Scientist: The target is a nucleoside 2-deoxyribosyltransferase from Candidatus Saccharibacteria, and the binder is a 92-residue helical minibinder.

The target sequence is: MNMVVRSSRPRAVRAVLCGSYRRDIDGLRRAYDELAVTGCQVLSPRRVDFMDGEFVVDAAEVGLSPREIENWHLRAIEQSDFILLHAPKGYVGISAAMEIGYALALKKPIFSRIAPVDIMLRELVYVVPSVYDALCILGFRS

The starting binder is: GLTREQRIALNLMRDALDALEEMMDSFEANVDGMSEGEKQSELDKMEDQQSLIAYFLNAHPKGIGNNPRYQAHAARLEALQDRYDAILEALQ

In silico complex, binder last:
Amino acid sequence: MNMVVRSSRPRAVRAVLCGSYRRDIDGLRRAYDELAVTGCQVLSPRRVDFMDGEFVVDAAEVGLSPREIENWHLRAIEQSDFILLHAPKGYVGISAAMEIGYALALKKPIFSRIAPVDIMLRELVYVVPSVYDALCILGFRS
Amino acid sequence: GLTREQRIALNLMRDALDALEEMMDSFEANVDGMSEGEKQSELDKMEDQQSLIAYFLNAHPKGIGNNPRYQAHAARLEALQDRYDAILEALQ
């Protein structure tokens, strides 16, 4: 078996966090922090911040249309190594379902801490107890 | 028997190889219309994908190195690396 000589990974693992932002914002923040703590670069959302006393996701998207925000998110999926799905109580909204479909067409791995309630979506994601376990499956941790 | 994690890894190796092949197919279909910057960007993506797959395979040889799917994936990467070299040669 021959390996590509340049196979060492000089760059950070790139993740996209998909899912409902408003249903469980604290859970979303914990997922974001877990990705960051394990050393992943989160391509989208770029950050999770407070704004005017309200908790907002990806403050850099202020002033963008919904279409522009979604297009930017889809481009982040294209550049990612994996997707982490935030599915509070198994809920997956319409936007997240479209993003799952996009990621699958691009052959991007999709991990979730909580199984989607939809039986078809459960077949399309890999349920893991943590980001660390996803990284182990992907070979980024030994 | 394979563990759940090993089965998932084998499926993800296949998916990553499929993605690499699709990148190559798309590149060859579209290269005549690409700028030099676009060509380099697509080549960089293909090299990154090759590196990802190689790293992925190297992380899992313990326990699954004799598995036929693993061996097929490793052989497929070698073939796609050969194809990549041919793509580079054709661009000279």
């Amino acid at each position: 078996m021959n390996m590509v000589v340049r196979s060492s990974r000089p760059r950070a693992v790139r993740a996209v966090l998909c899912g409902s932002y408003r249903r469980d914002i604290d859970g979303l923040r914990r997922a974001y922090d877990e990705l960051a703590v394990t050393g992943c670069q989160v391509l989208s959302p770029r950050r999770v911040d407070f704004m005017d006393g309200e908790f907002v996701v990806d403050a850099a998207e202020v002033g963008l249309s919904p279409r522009e925000i979604e297009n930017w998110h889809l481009r982040a999926i294209e550049q990612s190594d994996f997707i982490l799905l935030h599915a509070p109580k198994g809920y997956v909204g319409i936007s997240a379902a479209m993003e799952i479909g996009y990621a699958l067409a691009l052959k991007k791995p999709i991990f979730s801490r909580i199984a989607p309630v939809d039986i078809m979506l459960r077949e399309l994601v890999y349920v893991v107890p943590s980001v660390y376990d996803a990284l182990c499956i992907l070979g980024f941790r030994s | 028997g394979l563990t759940r994690e090993q089965r998932i890894a084998l499926n993800l190796m296949r998916d990553a190889l499929d993605a690499l092949e699709e990148m190559m197919d798309s590149f060859e279909a579209n290269v005549d219309g690409m700028s030099e910057g676009e060509k380099q960007s697509e080549l960089d993506k293909m090299e990154d994908q090759q590196s990802l797959i190689a790293y992925f395979l190297n992380a899992h040889p313990k326990g699954i190195g004799n598995n036929p799917r693993y061996q097929a994936h490793a052989a497929r990467l070698e073939a796609l690396q050969d194809r990549y070299d041919a793509i580079l040669e054709a661009l000279q």

Where do they meet?

Colleague: The site is largely loops, with nonpolar target residues such as Pro109, Tyr126 and Phe140, the helical Ile137 and Leu138, and the positively charged Arg11 and Arg14. All structures and outcomes here are predictions, with no binding measurements behind them.

Scientist: The first round swaps Ile8Trp in binder helix 1, where isoleucine rests against target Tyr126 and Ile137. What happens?

Colleague: The modelled interface deteriorates sharply, so Ile8 stays. The variant cannot be placed reliably on the target. Perhaps this interface, as it stands, cannot accommodate the much larger ring.

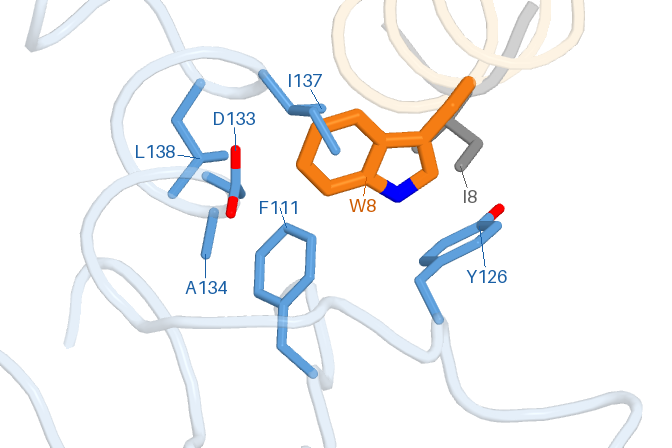
Ile8Trp is overlaid on the earlier pose near target Tyr126 and Ile137, with the old side chain gray, the new one orange and target residues blue. Only one of the repeated predictions is pictured each time, with dashes for its possible hydrogen bonds; the discussion ignores those that don't recur across predictions.

Scientist: In helix 2, binder Ala54 only grazes target Met3 and Ser7. What about Ala54Phe?

Colleague: It underperforms the starting design in silico and is dropped. The ring finds no lasting target contact, so it may add bulk without useful packing.

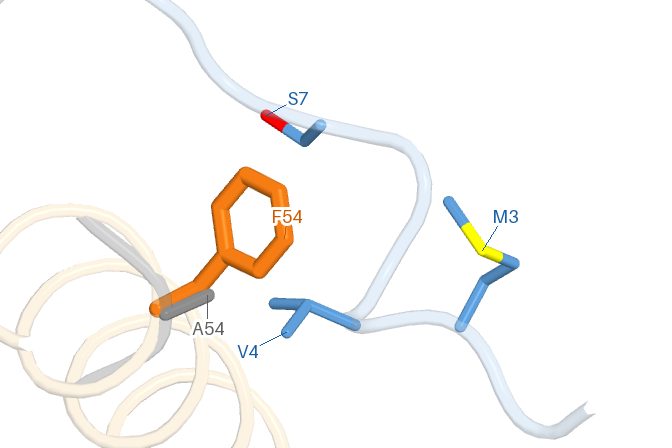
Ala54Phe is shown with target Met3, Val4 and Ser7.

Scientist: And Ala54Leu, at that same lightly touching position?

Colleague: Predicted affinity is lower, and alanine remains. Leucine does reach target Val5, but the two swaps together suggest that this position prefers a small side chain.

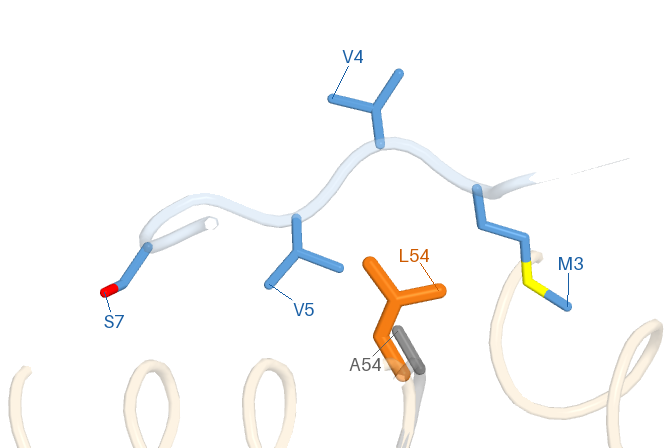
Ala54Leu appears beside target Met3, Val4, Val5 and Ser7.

Scientist: Binder Tyr70, in helix 3, has no consistent target contact. How does Tyr70His fare?

Colleague: It underperforms badly in silico and is discarded. No dependable bound arrangement emerges. The contacts don't explain this, though tyrosine might support the binder's own fold.

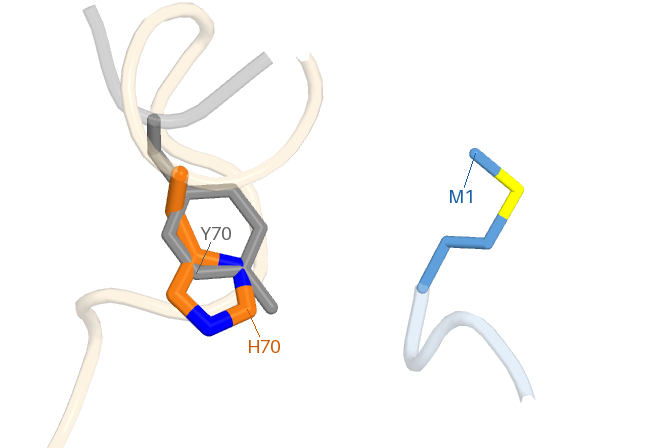
Tyr70His is shown with target Met1.

Scientist: What about Glu22Trp in helix 1, where glutamate brushes target Ala105 and Lys107?

Colleague: Predicted affinity is about the same, so Glu22 stays. Tryptophan lies against target Leu106, apparently for little net benefit.

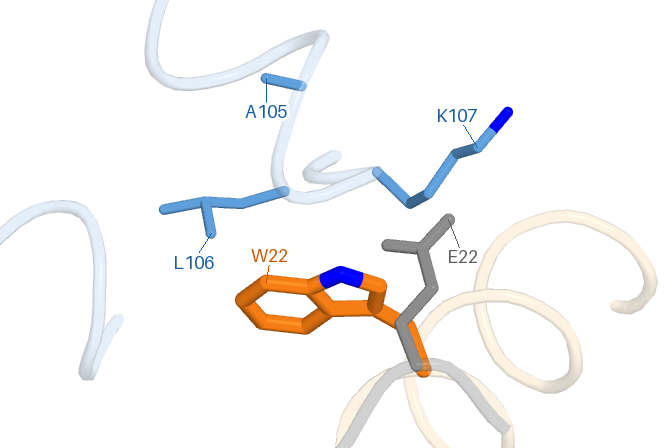
Glu22Trp appears with target Ala105, Leu106 and Lys107.

Scientist: Binder Asp48, in helix 2, forms salt bridges with target Arg11 and Arg14. What does Asp48Glu do?

Colleague: The modelled interface holds level, and the swap is not kept. Glutamate preserves both bridges, although binder Leu52 loses contact with target Phe140. The flexible arginines probably accommodate either length of acid.

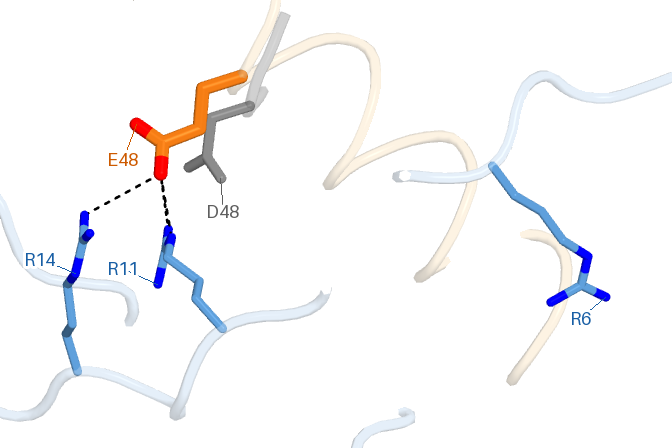
Asp48Glu is drawn with target Arg6, Arg11 and Arg14.

Scientist: And if that bridging aspartate is swapped as Asp48Asn?

Colleague: Predicted affinity is lower, so aspartate stays. Both bridges vanish, leaving a faint contact with target Arg14. Asparagine is similar in size but neutral, which points to negative charge as the useful property.

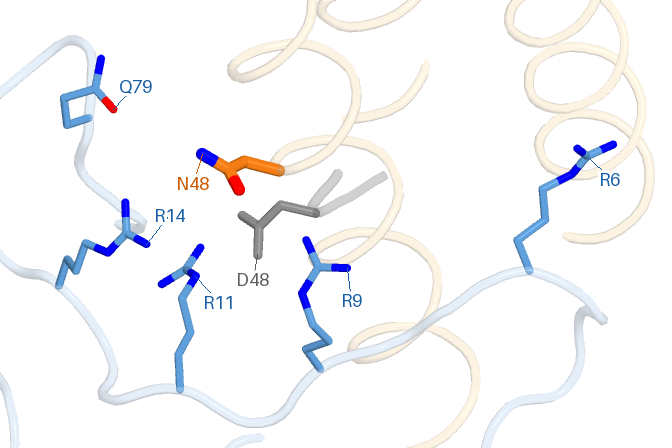
Asp48Asn is shown among target Arg6, Arg9, Arg11, Arg14 and Gln79.

Scientist: In helix 1, binder Leu12 sits against target Pro109 and Tyr126. How does Leu12Ile compare?

Colleague: The modelled interface improves, making this the best design so far. Isoleucine keeps those partners and adds target Phe111 and Leu138, while binder Phe56 gains contact with target Phe140. Branching closer to the backbone seems to fit this nonpolar patch better.

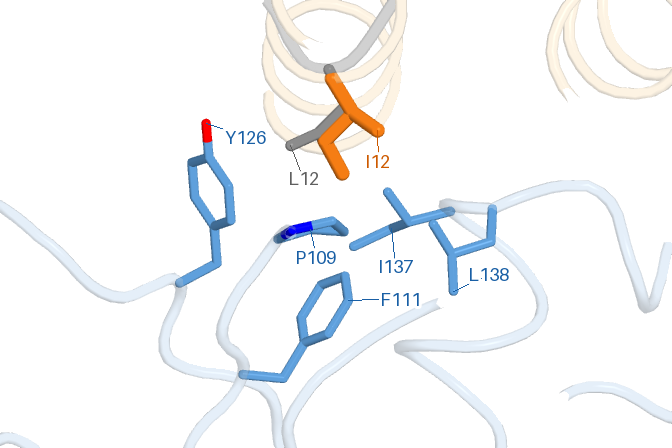
Leu12Ile appears with target Pro109, Phe111, Tyr126 and Leu138.

Scientist: With Ile12 carried forward, the next round is Pro61Glu in helix 2, where proline makes no regular target contact. The result?

Colleague: It outperforms the Ile12 design in silico and is kept. Glutamate makes no regular contact either, so the contacts offer no explanation. Replacing proline might ease the local backbone geometry.

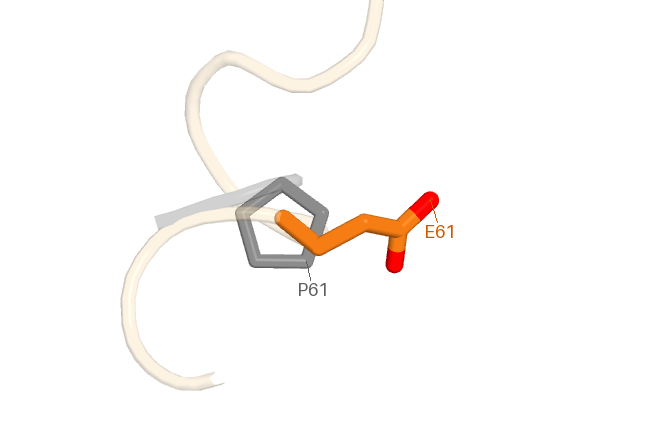
Pro61Glu is shown with no target residue close enough to draw.

Scientist: Binder Ala9, in helix 1, just skims target Ile137. What comes of Ala9Phe?

Colleague: It roughly ties the best design so far in silico and is set aside. The ring meets target Ile137 and Leu138, and binder Asp15 reaches target Lys107, but binder Leu52 leaves target Phe140. These changes may cancel.

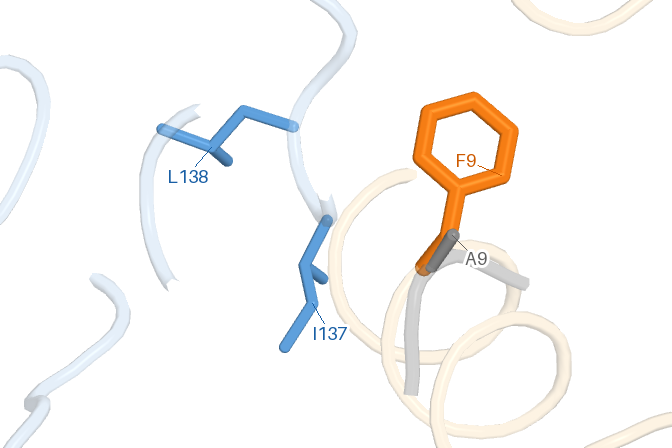
Ala9Phe is drawn beside target Ile137 and Leu138.

Scientist: What about Phe56Leu in helix 2, where the ring currently touches target Ile137 and Leu138?

Colleague: Predicted affinity hardly moves, and Phe56 stays. Leucine retains only target Leu138, suggesting that a smaller nonpolar group can do most of the job.

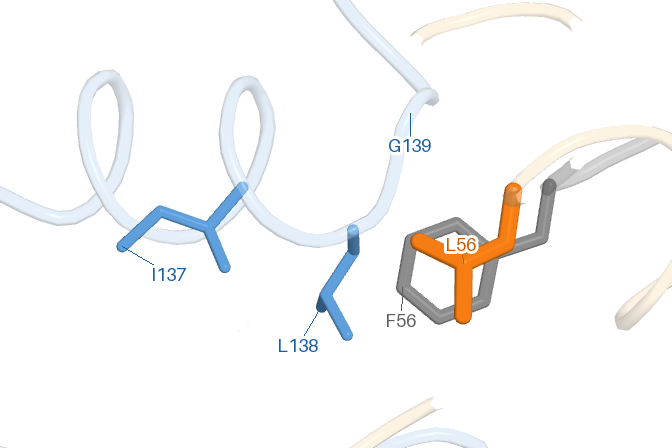
Phe56Leu appears with target Ile137, Leu138 and Gly139.

Scientist: Binder Ile12 nestles among target Pro109, Phe111, Tyr126 and Leu138. What follows from Ile12Gln?

Colleague: Predicted affinity is far lower, so isoleucine remains. The variant has no trustworthy placement on the target. A polar amide is probably costly to bury in a patch that accepts leucine and prefers isoleucine.

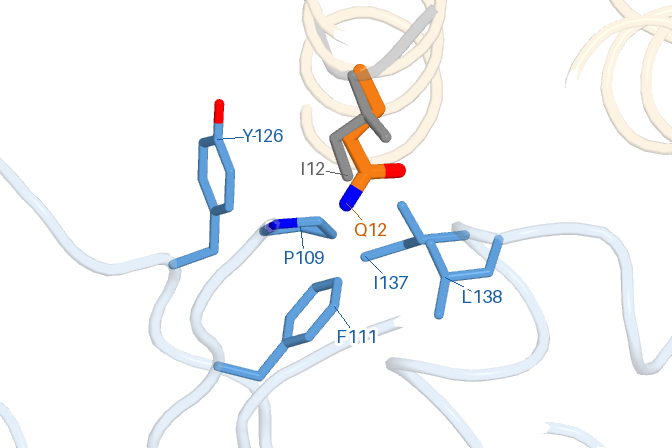
Ile12Gln is overlaid on the earlier pose near target Pro109, Phe111, Tyr126 and Leu138.

Scientist: And Ala59Gln in helix 2, where alanine lies against target Gly139?

Colleague: The modelled interface is about as good, and Ala59 stays. Glutamine keeps that contact. Binder Asn58 gains a hydrogen bond to the backbone of target Val5, perhaps offset by a lost salt bridge between binder Asp85 and target Arg6.

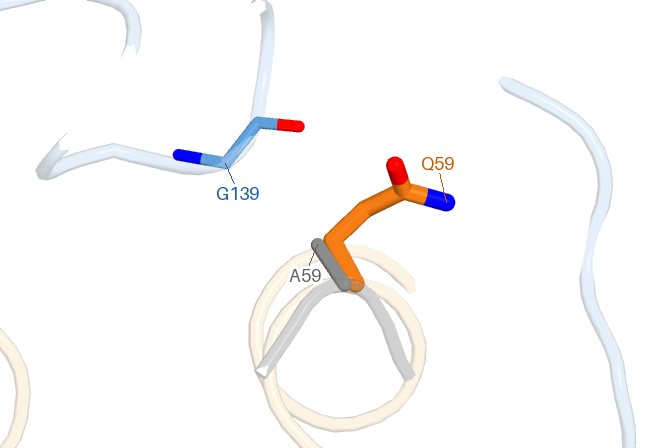
Ala59Gln is shown beside target Gly139.

Scientist: In helix 3, binder Gln81 hydrogen-bonds to the backbone of target Val4. How does Gln81Asp do?

Colleague: It performs similarly in silico and is not adopted. Aspartate instead contacts target Arg6 and forms a salt bridge with it, plausibly trading one polar interaction for another of similar worth.

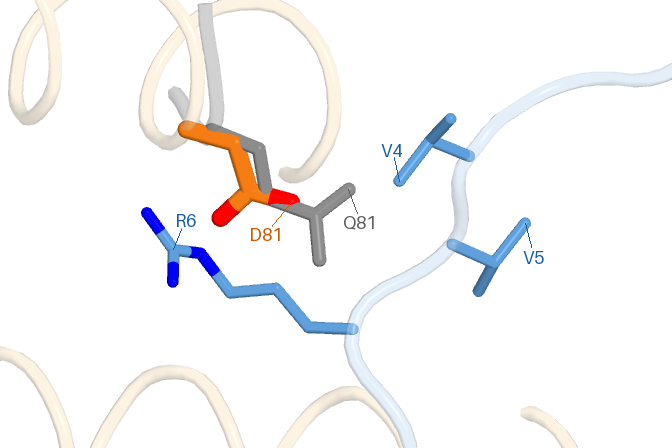
Gln81Asp appears with target Val4, Val5 and Arg6.

Scientist: Binder Glu5, in helix 1, leans on target Ile137. What about Glu5His?

Colleague: Predicted affinity is essentially unchanged, so Glu5 remains. Histidine touches target Asp133 as well as Ile137, while binder Asp85 loses its bridge to target Arg6, possibly another even trade.

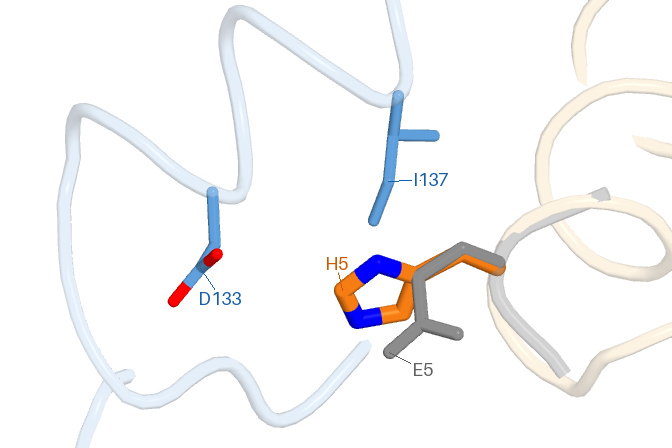
Glu5His is drawn with target Asp133 and Ile137.

Scientist: Binder Ala16, also in helix 1, has no stable target partner. What does Ala16Phe do?

Colleague: Predicted affinity is higher, and this becomes the best design so far. The ring reaches target Pro109 and Leu138, which binder Ile12 also touches. Binder Asp15 gains contact with target Lys107, while binder Asp85 loses its bridge to target Arg6. Covering more of the nonpolar patch probably outweighs that loss.

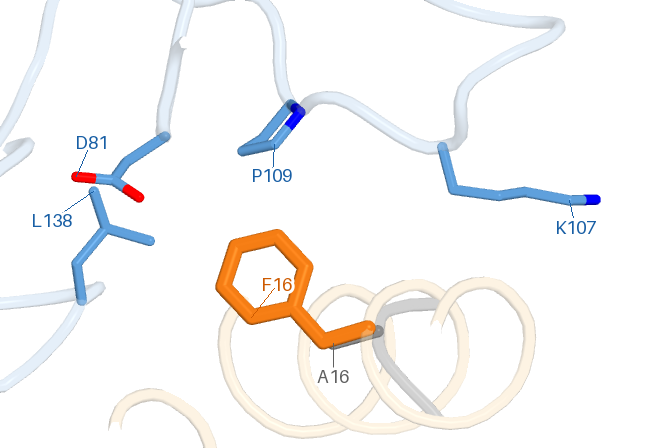
Ala16Phe is shown with target Asp81, Lys107, Pro109 and Leu138.

Scientist: In that design, binder Asn58 in helix 2 contacts target Val5. How does Asn58Tyr compare?

Colleague: The two are about level in silico, and Asn58 stays. Tyrosine contacts the same valine, so its extra bulk seems to add little.

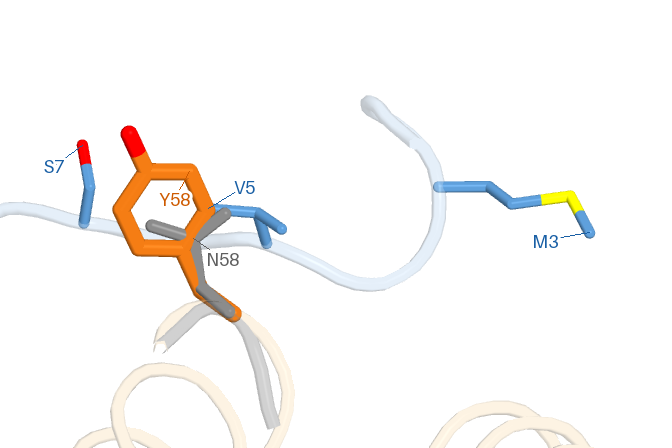
Asn58Tyr appears beside target Met3, Val5 and Ser7.

Scientist: What about Ile8Trp on the best design so far, where isoleucine still meets target Tyr126 and Ile137?

Colleague: This time predicted affinity is about the same, and Ile8 is retained. Tryptophan keeps both partners and adds target Val127. However, binder Arg4 loses its hydrogen bond to that valine's backbone, and binder Ile12 loses target Phe111. The swaps kept since the first round may help the interface tolerate the ring, though none can be singled out.

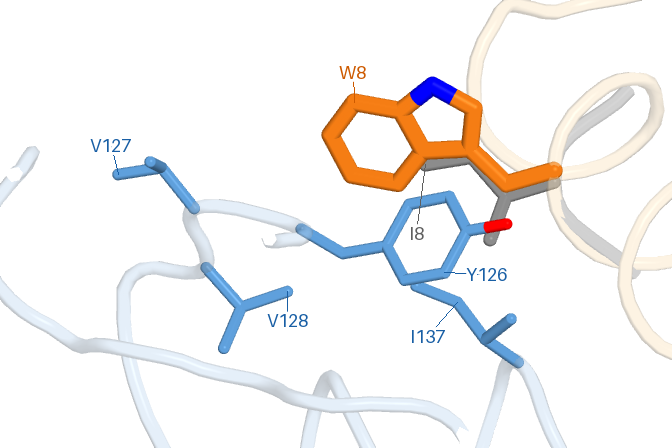
Ile8Trp is shown with target Tyr126, Val127, Val128 and Ile137.

Scientist: Which design is best overall?

Colleague: The one carrying Leu12Ile, Ala16Phe and Pro61Glu. It far outperforms the start in silico, and its interface is predicted with confidence.

Its sequence is: GLTREQRIALNIMRDFLDALEEMMDSFEANVDGMSEGEKQSELDKMEDQQSLIAYFLNAHEKGIGNNPRYQAHAARLEALQDRYDAILEALQ

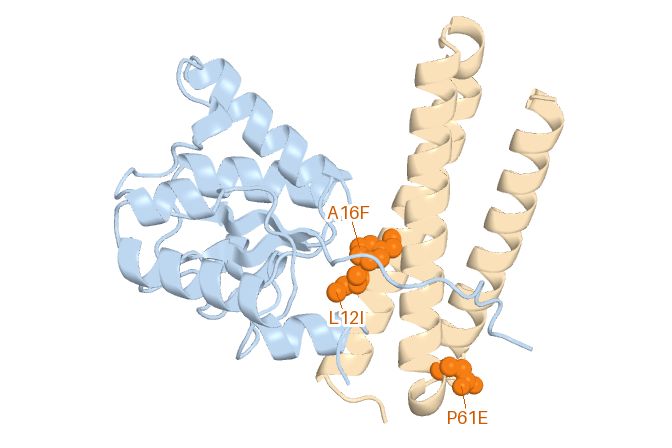
The whole final complex shows the target in pale blue and the binder in pale orange, with side chains that differ from the start as orange spheres.

Scientist: So what does this target want from a binder?

Colleague: The predictions favor well-fitted nonpolar side chains along binder helix 1. Ile8, Ile12 and Phe16 together cover target Pro109, Phe111, Tyr126, Ile137 and Leu138. Binder helix 2 extends the packing, with Leu52 and Tyr55 on target Phe140 and either phenylalanine or leucine at position 56 on target Leu138.

They also favor an acid of either length at binder position 48, facing target Arg11 and Arg14. Binder Arg4 and His60 add hydrogen bonds to the backbones of target Val127 and Ile137, respectively. Glutamate is preferred to proline at binder position 61, and tyrosine to histidine at 70, where the ring touches target Met3 in the final model.

The predictions argue against a polar amide at binder position 12, losing the charge at 48, and bulk at 54. Tryptophan at 8 is at best neutral, and a new contact can leave predicted affinity unchanged, especially when an existing one is lost.